Designing an antibody Fv against a DUF2007 domain

Target, a DUF2007 domain-containing protein from Methylocystaceae: MQEILRSNDAVLLSFVQATLTAEGVEHMVVDANMSVMQGSLGILAARVLVPDDQEARARRVLSESGIAHELRPPTP

Starting Fv: VH: QVQLVQSGAEVKKPGSSVKVSCKASGGTFSAYIVSWVRQAPGQGLEWMGGIIMVSGIANYAQKFQGRVTITADESTSTAYMELSSLRSEDTAVYYCARSTLRRRYKRNIWGQGTMVTVSS VL: DIQMTQSPSTLSASVGDRVTITCRASRDIDKWVAWYQQKPGKAPKLLIYLADKLASGVPSRFSGSGSGTEFTLTISSLQPDDFATYYCQQPPYYISWTFGGGTKVEIK

Structure prediction before any mutation:
Amino acid sequence: MQEILRSNDAVLLSFVQATLTAEGVEHMVVDANMSVMQGSLGILAARVLVPDDQEARARRVLSESGIAHELRPPTP
Amino acid sequence: QVQLVQSGAEVKKPGSSVKVSCKASGGTFSAYIVSWVRQAPGQGLEWMGGIIMVSGIANYAQKFQGRVTITADESTSTAYMELSSLRSEDTAVYYCARSTLRRRYKRNIWGQGTMVTVSS
Amino acid sequence: DIQMTQSPSTLSASVGDRVTITCRASRDIDKWVAWYQQKPGKAPKLLIYLADKLASGVPSRFSGSGSGTEFTLTISSLQPDDFATYYCQQPPYYISWTFGGGTKVEIK
């Protein structure tokens, strides 16, 4: 599983999930630990994960949706 | 061919609310975003908010946050925009527009517009 | 939020003139700009997307250029059907839209 996006924006997450579902791309949304800094409120950033063999397809679909700049860089 | 058909013109008093409908004819909204844009007489286009039809998740321009509610009825392929606490400055033509989730930047279908007049 | 500043606000020109309208974004938006035409009493019509790509059915006298923060719409030879108001737009950032202030093109 590869993390392609991380956000606490519920509208963006809904958009990403709807887009991937409509295009038949498997994905999973998991909570991420948002802060290890002292005094931080428990801010959750959700992570969107896709299977390794679907990463290129997911990135292409989301780039064509106009949110390429929201995507995390691929891991080398 | 899909068309967006909006509800008819309305005349409202200050302090009241208006609810404008936008119905897809010959198609569906389930894989789409519906946006609401208004235009006061002689003025430019102003985005108010939008909704992801399949999820019902809406987002609003900061200027309208707290006064606008955008909802969807997927079973009837209809989106709604309700604007409350109306003022004379809200006199405008209100448009809905539909975009695909993928390539939404080049595929927009617009409704005909709904004139809302706010007067004493 | 991104601000889109459009100039001029009004432009008078003759049939056959070359017309240029400019739009500036408050930050770098790469090529993510659309141009719309609107006639009185009508909904806006898409002319250009991705800064320089012509929408289907749009006459080839319309063209767009630019990247980063500066964008232009050009009408190479103005026709009587081209009197209208033109808007630049930052395309939806997933569902948010931003429009420029508009340029009214008046035919002499």

The site is a largely hydrophobic helix face (Val11, Leu12, Phe15, Ala18), an acidic patch (Glu23, Glu64) and the stretch from Ser65 to Glu70. Binder residues are marked HC (heavy chain) or LC (light chain), and unmarked residues are the target's. Numbering is sequential along each chain.

All structures and outcomes here come from computer prediction, and none has been measured. Each step is made on, and compared with, the template, meaning the best design so far.

1. If I introduce HC Ile52 to Val, HC Arg102 to Lys and HC Arg104 to Ile, does binding go down? HC Ile52 packs against Ser14 and Phe15, and HC Arg102 forms salt bridges with Glu23 and Glu64. HC Arg104 lies against Phe15 and hydrogen-bonds to the Ser65 backbone. Prediction: Yes, it drops sharply. No reliable pose emerges, so the cause is unclear.

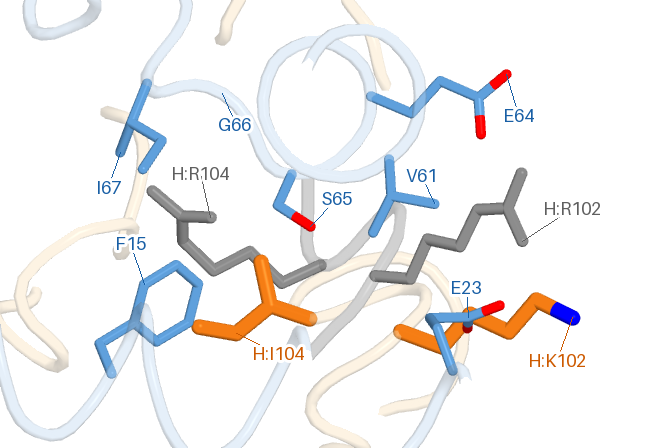
HC Arg102 to Lys and HC Arg104 to Ile near Phe15, Glu23, Glu64 and Ser65, with old side chains gray, new ones orange and target residues blue. These views use one predicted model apiece and draw its polar contacts as dashes; the discussion ignores those that don't recur across predictions.

2. Do HC Arg103 to Leu, HC Tyr105 to Asp and LC Tyr94 to Gln increase binding, decrease it or leave it unchanged? HC Arg103 holds Glu64 by a salt bridge and a backbone hydrogen bond, while HC Tyr105 only grazes it. LC Tyr94 hydrogen-bonds to Asp9 and covers Val11, Leu12, Phe15 and Ile67. Prediction: Decreased. The pose is uncertain, though giving up that aromatic cover may contribute.

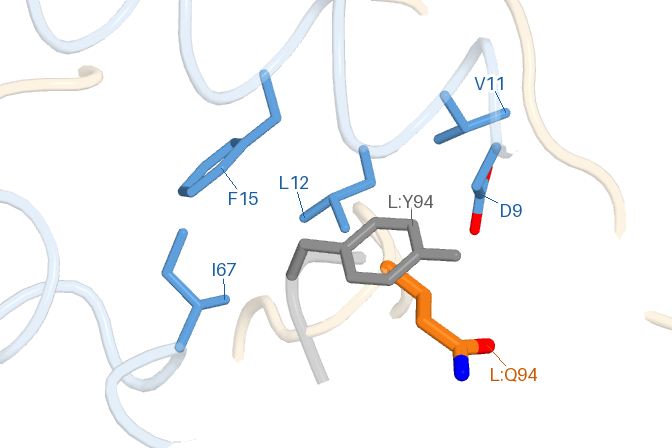
LC Tyr94 to Gln beside Asp9, Val11, Leu12, Phe15 and Ile67.

3. Would HC Ile57 to Phe give me a better binder? The isoleucine, in CDR-H2, rests on Val11 and Ser14. Prediction: No, a worse one. The larger ring may fit poorly in this template, but there is no dependable pose to check.

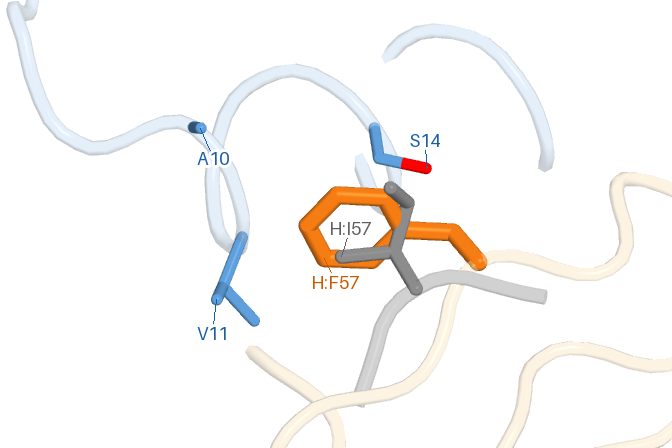
HC Ile57 to Phe beside Ala10, Val11 and Ser14.

4. Could HC Ile52 to Phe, HC Leu101 to Val and HC Arg103 to Glu weaken the interaction? HC Ile52 meets Ser14 and Phe15, and HC Arg103 pairs with Glu64. HC Leu101 packs on Phe15 and Ala18, its backbone bonding to Ser65. Prediction: Yes, they likely weaken it. The phenylalanine adds Val11 and the valine adds Thr19, but the Ser65 bond goes. The glutamate loses Glu64, plausibly through repulsion, and HC Ile33 slips off Phe15.

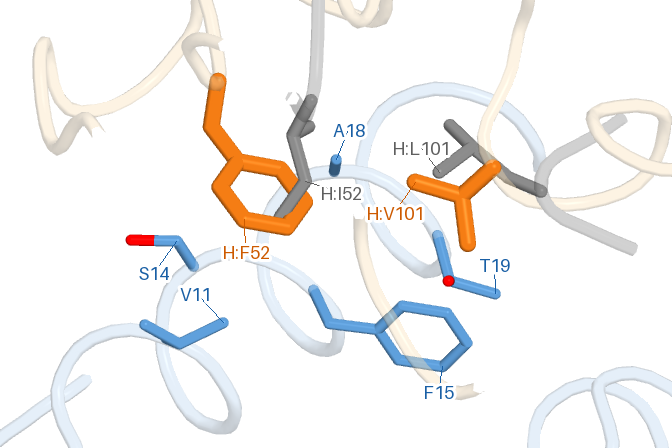
HC Leu101 to Val and HC Ile52 to Phe near Val11, Ser14, Phe15, Ala18 and Thr19.

5. Is a variant with HC Ile57 to Gln, HC Tyr105 to Lys and LC Tyr94 to Trp expected to keep, gain or lose binding? These residues respectively contact Val11 and Ser14, brush Glu64, and span Asp9, Val11, Leu12, Phe15 and Ile67. Prediction: Likely to lose binding. The glutamine adds Ala10, but the lysine finds no partner and the tryptophan misses Asp9 and Ile67. HC Arg102 also loses its Glu23 salt bridge, so the harm may be spread out.

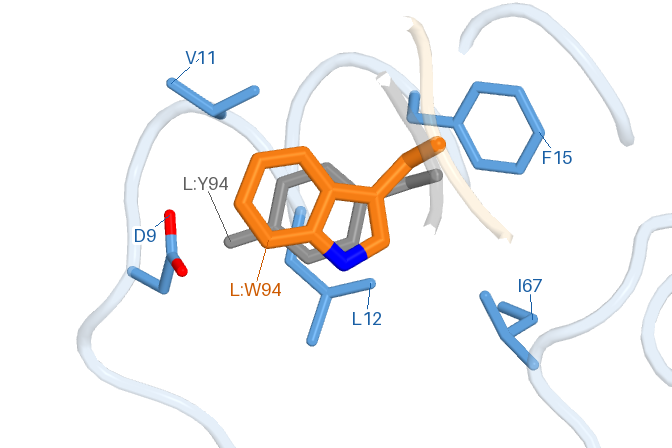
LC Tyr94 to Trp beside Asp9, Val11, Leu12, Phe15 and Ile67.

6. If I introduce HC Ile57 to Pro, LC Tyr93 to Arg and LC Tyr94 to Thr, does binding go down? HC Ile57 and LC Tyr94 both cover the helix around Val11, while LC Tyr93 packs and hydrogen-bonds with His69 and Glu70. Prediction: Yes, it drops. The arginine forms salt bridges with Asp9 and Glu70 but leaves His69. The proline keeps only Val11, and the threonine only Val11 and Leu12. The new charge pairs apparently cannot repay the lost packing.

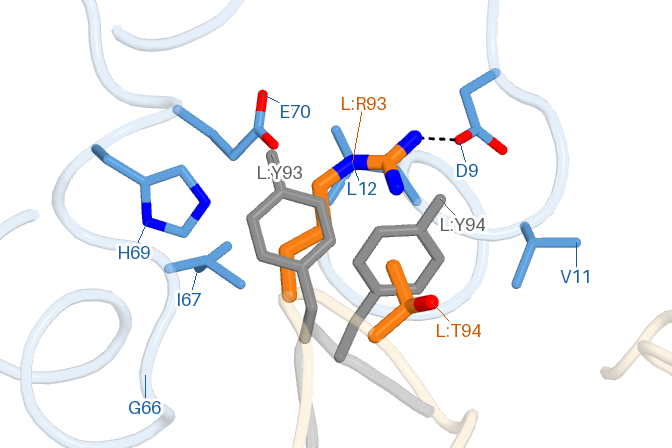
LC Tyr93 to Arg and LC Tyr94 to Thr near Asp9, Val11, Leu12, His69 and Glu70.

7. How would you classify the effect on binding of LC Tyr94 to Lys alone? The tyrosine bonds to Asp9 and lies across Val11, Leu12, Phe15 and Ile67. Prediction: Decreased. Lysine makes a salt bridge with Asp9 but packs only on Leu12. This single substitution suggests that covering the hydrophobic patch matters more than pairing with the acid at its edge.

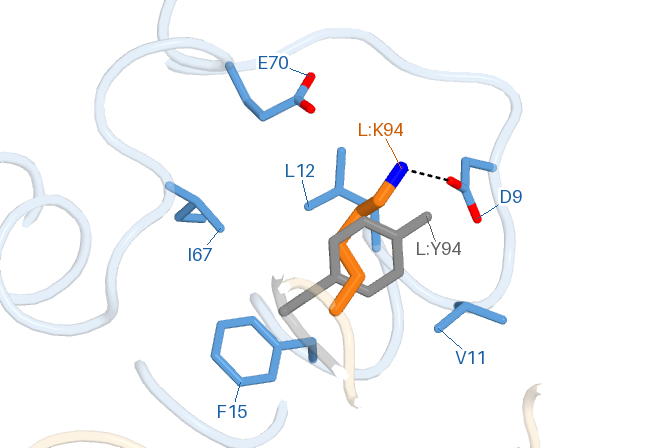
LC Tyr94 to Lys beside Asp9, Val11, Leu12, Phe15 and Ile67.

8. Would ordering HC Ser55 to Asn, HC Arg103 to Leu and LC Ala55 to Glu give me a better binder? HC Ser55 hydrogen-bonds to Ser14, HC Arg103 pairs with Glu64, and LC Ala55 has no stable contact. Prediction: No, a worse one. Leucine cannot form a salt bridge, but with the pose unresolved, no substitution can be singled out.

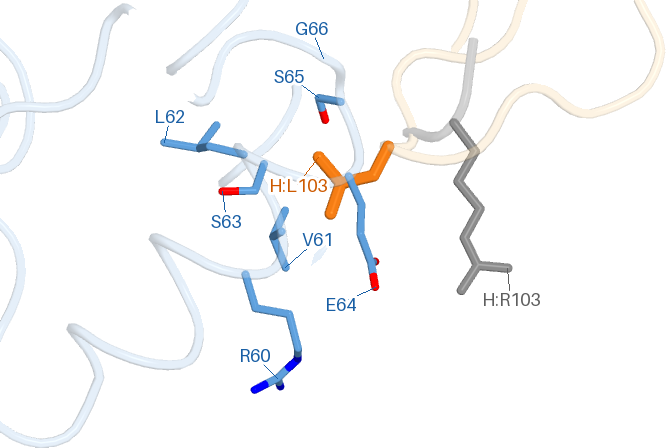
HC Arg103 to Leu, laid onto the template's pose, near Arg60, Glu64 and Ser65.

9. Could HC Leu101 to Met, HC Tyr105 to Lys and LC Tyr93 to Leu weaken the interaction? HC Leu101 contacts Phe15, Ala18 and Ser65, HC Tyr105 skims Glu64, and LC Tyr93 engages His69 and Glu70. Prediction: Yes, they likely weaken it. Methionine keeps the packing but loses the Ser65 bond, and neither other new residue holds a contact. HC Arg104 also releases Phe15 and Ser65, suggesting that CDR-H3 sits less well.

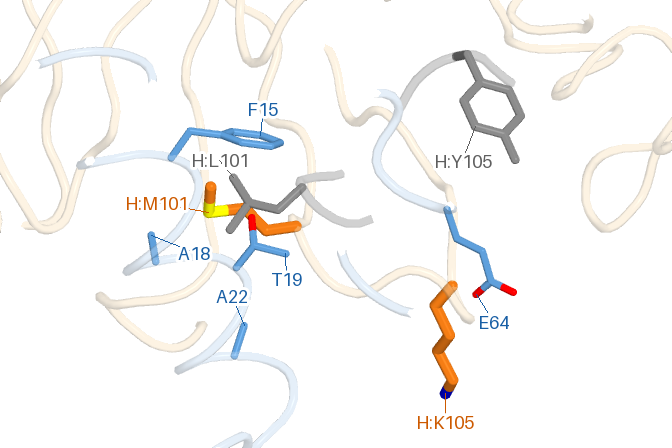
HC Leu101 to Met and HC Tyr105 to Lys near Phe15, Ala18 and Glu64.

10. Should HC Ile52 to Tyr, HC Ser55 to Trp and HC Asn59 to Gln keep, gain or lose binding? These CDR-H2 residues line the helix: HC Ile52 at Ser14 and Phe15, HC Ser55 at Ser14, and HC Asn59 at Val11. Prediction: Likely to lose a great deal. No trustworthy pose results, perhaps because the larger side chains crowd the helix.

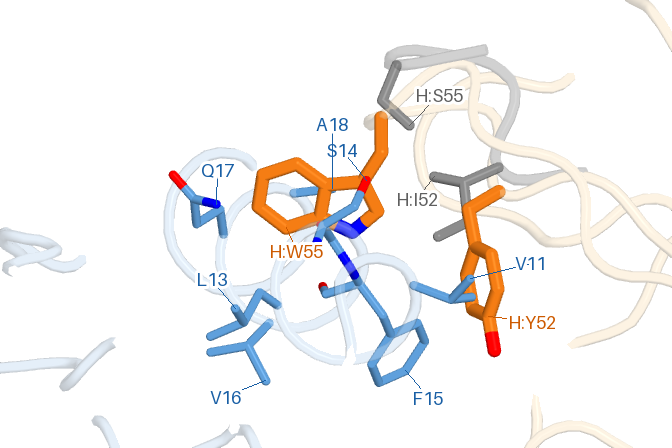
HC Ser55 to Trp and HC Ile52 to Tyr, laid onto the template's pose, near Val11, Ser14, Phe15 and Ala18.

11. If I introduce HC Ala58 to Ser, HC Leu101 to Arg and LC Tyr93 to Met, does binding go down? HC Ala58 hardly reaches Val11, HC Leu101 sits on Phe15 and Ala18, and LC Tyr93 bonds to His69 and Glu70. Prediction: Yes, it drops steeply. The pose is uncertain, though a charge against hydrophobic Phe15 is a plausible cost.

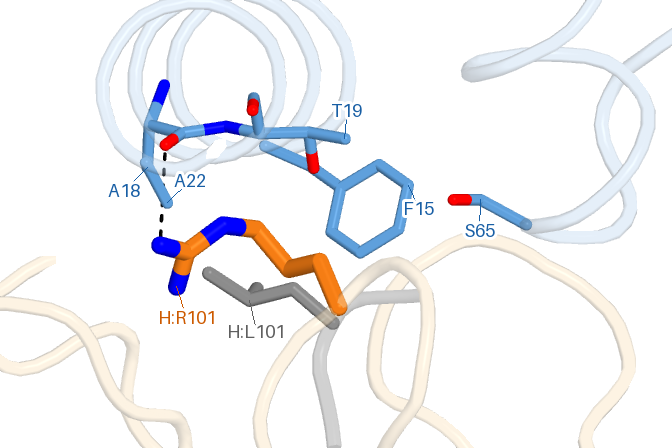
HC Leu101 to Arg beside Phe15, Ala18, Thr19 and Ser65.

12. Is binding increased, decreased or unchanged by HC Thr100 to His, HC Arg103 to His and HC Tyr105 to Phe? HC Thr100 has no lasting contact, HC Arg103 grips Glu64, and HC Tyr105 brushes it. Prediction: Increased, and this becomes the template. The histidines only graze Glu23 and Glu64, and the phenylalanine makes no stable contact. HC Leu101 loses its Ser65 bond, but HC Arg102 gains packing on Val61 and HC Arg104 on Ser65. The benefit may therefore come indirectly, from how the loop settles.

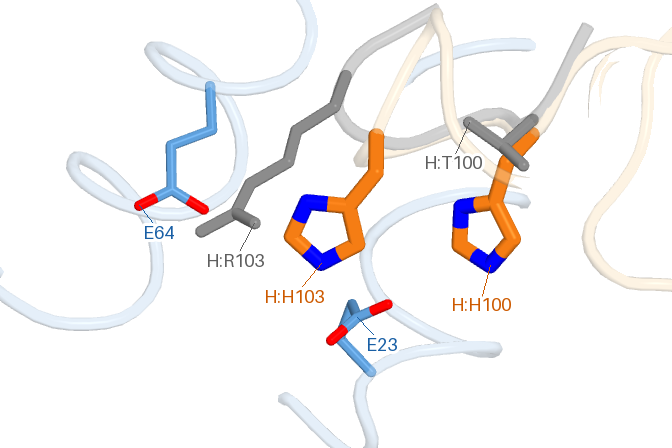
HC Arg103 to His and HC Thr100 to His near Glu23 and Glu64.

13. Would HC Leu101 to Tyr, HC Arg104 to Pro and LC Tyr93 to Met give me a better binder? HC Leu101 now packs on Phe15, Ala18 and Thr19, HC Arg104 holds Phe15 and Ser65, and LC Tyr93 touches His69. Prediction: No, a far worse one. No credible pose is found. Proline may distort CDR-H3, and tyrosine may overfill the leucine's space.

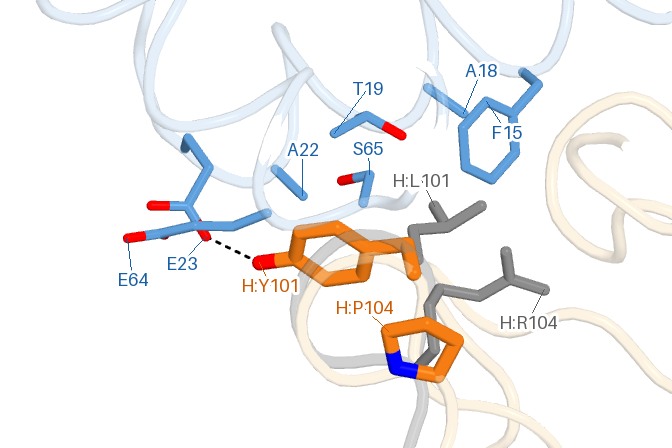
HC Leu101 to Tyr and HC Arg104 to Pro near Phe15, Ala18, Thr19 and Ser65.

14. Could HC Ser55 to Asn, HC Ile57 to Phe and LC Pro92 to Tyr weaken the interaction? HC Ser55 bonds to Ser14, HC Ile57 rests on Val11 and Ser14, and LC Pro92 has no regular partner. Prediction: Unlikely; they should strengthen it, and all are carried forward. Both HC substitutions preserve their contacts, although HC Asn59 leaves Val11. The new tyrosine packs and hydrogen-bonds with His69, a possible but unproven source of the gain. The same phenylalanine fared worse alone in step 3, so context seems to matter.

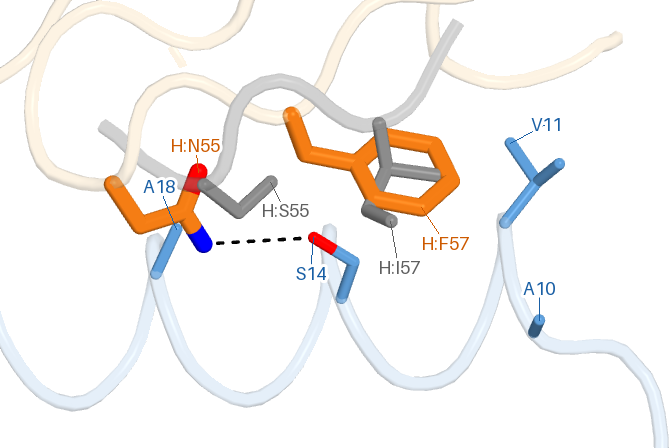
HC Ile57 to Phe and HC Ser55 to Asn near Ala10, Val11, Ser14 and Ala18.

15. Is HC Val54 to Leu expected to keep, gain or lose binding? The valine packs on Ala18. Prediction: Likely to gain binding, making this the new template. Leucine keeps Ala18 and also reaches Thr21, so its extra length probably buries more of the helix.

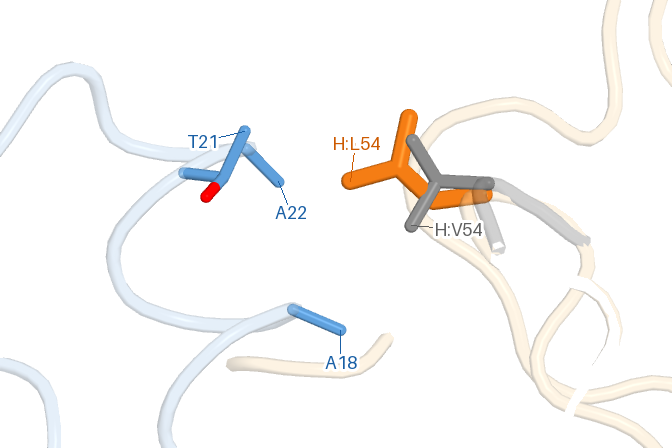
HC Val54 to Leu beside Ala18, Thr21 and Ala22.

16. If I introduce HC Arg107 to Lys, LC Asp30 to Tyr and LC Pro91 to Leu, does binding go down? None of these is in stable contact with the target. Prediction: No, it holds about steady, and the template stays. The replacements make no lasting contact either. HC Phe105 gains Ser65 and Gly66, while LC Trp32 loses Ser65 and LC Tyr92 loses His69, changes that may cancel.

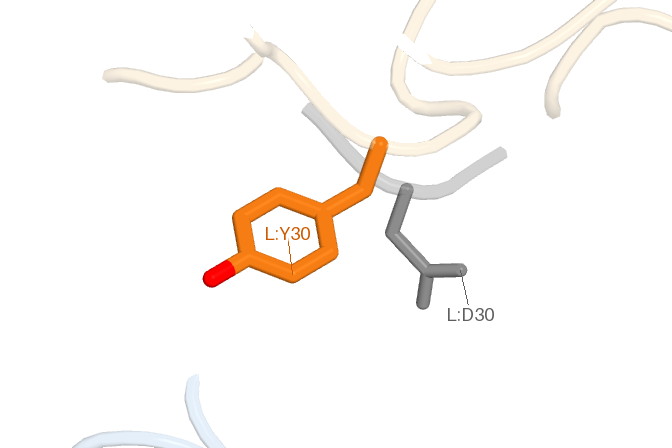
LC Asp30 to Tyr, with no target residue close enough to draw.

17. How would you classify the effect on binding of HC Ile52 to Val, HC Arg102 to Ser and LC Ile95 to Val? HC Ile52 packs on Ser14 and Phe15, and LC Ile95 on Val11. HC Arg102, though near positive Arg60, bridges Glu23 and Glu64 and contacts Val61 and Ser65. Prediction: Greatly decreased. The serine keeps only Glu23, with a hydrogen bond, and the valines merely graze Ala18 and Val11, respectively. Shorter side chains probably sacrifice both charge pairing and packing.

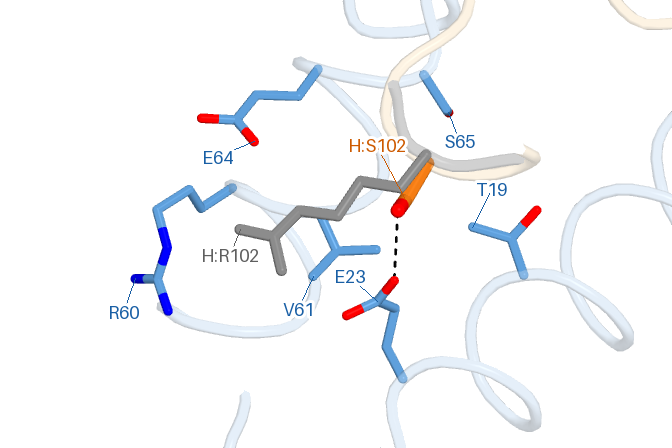
HC Arg102 to Ser near Glu23, Arg60, Val61, Glu64 and Ser65.

18. Would ordering HC Leu101 to Ile give me a better binder? The leucine packs on Phe15, Ala18 and Thr19. Prediction: No, a worse one. Isoleucine touches the same residues, so the contacts do not explain the result. Branching nearer the backbone may fit less well.

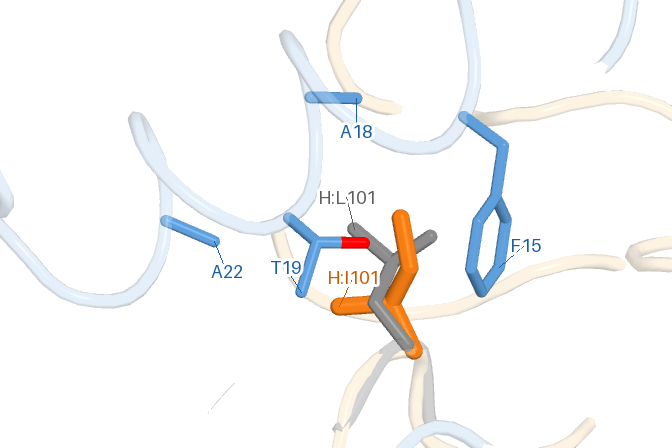
HC Leu101 to Ile beside Phe15, Ala18, Thr19 and Ala22.

The best design comes from step 15 and includes the substitutions of steps 12 and 14. It is predicted to bind far better than the start, with a confidently modelled interface.

Final Fv: VH: QVQLVQSGAEVKKPGSSVKVSCKASGGTFSAYIVSWVRQAPGQGLEWMGGIIMLNGFANYAQKFQGRVTITADESTSTAYMELSSLRSEDTAVYYCARSHLRHRFKRNIWGQGTMVTVSS VL: DIQMTQSPSTLSASVGDRVTITCRASRDIDKWVAWYQQKPGKAPKLLIYLADKLASGVPSRFSGSGSGTEFTLTISSLQPDDFATYYCQQPYYYISWTFGGGTKVEIK

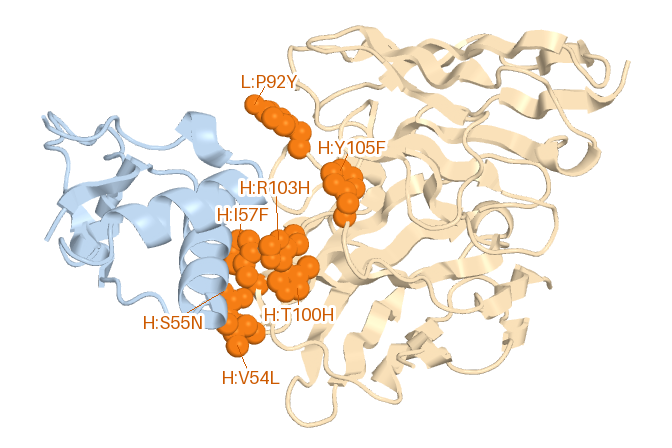
The whole final complex, with the target pale blue, the binder pale orange and side chains that differ from the start as orange spheres.

The predictions favor close hydrophobic cover of the helix from Val11 to Thr21. Single substitutions give the clearest evidence, supporting leucine at HC 54 and HC 101 and tyrosine at LC 94, which in the final model also hydrogen-bonds to Glu70. Isoleucines at HC 33, HC 52 and LC 95 complete the cover, with HC Phe57 as a context-dependent addition.

Around that core, the favored design pairs HC Arg102 with Glu23 and Glu64, and places HC Arg104 against Phe15 and the Ser65 backbone. HC Asn55 hydrogen-bonds to Ser14, LC Trp32 rests on Ser65 and Gly66, and LC Tyr92 meets His69. A salt bridge from HC 103 appears dispensable.

The predictions argue against trading the LC Tyr94 ring for a charge or replacing HC Leu101, even with its isomer. Less certainly, since these substitutions come only in groups, they also discourage changing HC Ile52, HC Arg102 or HC Arg104.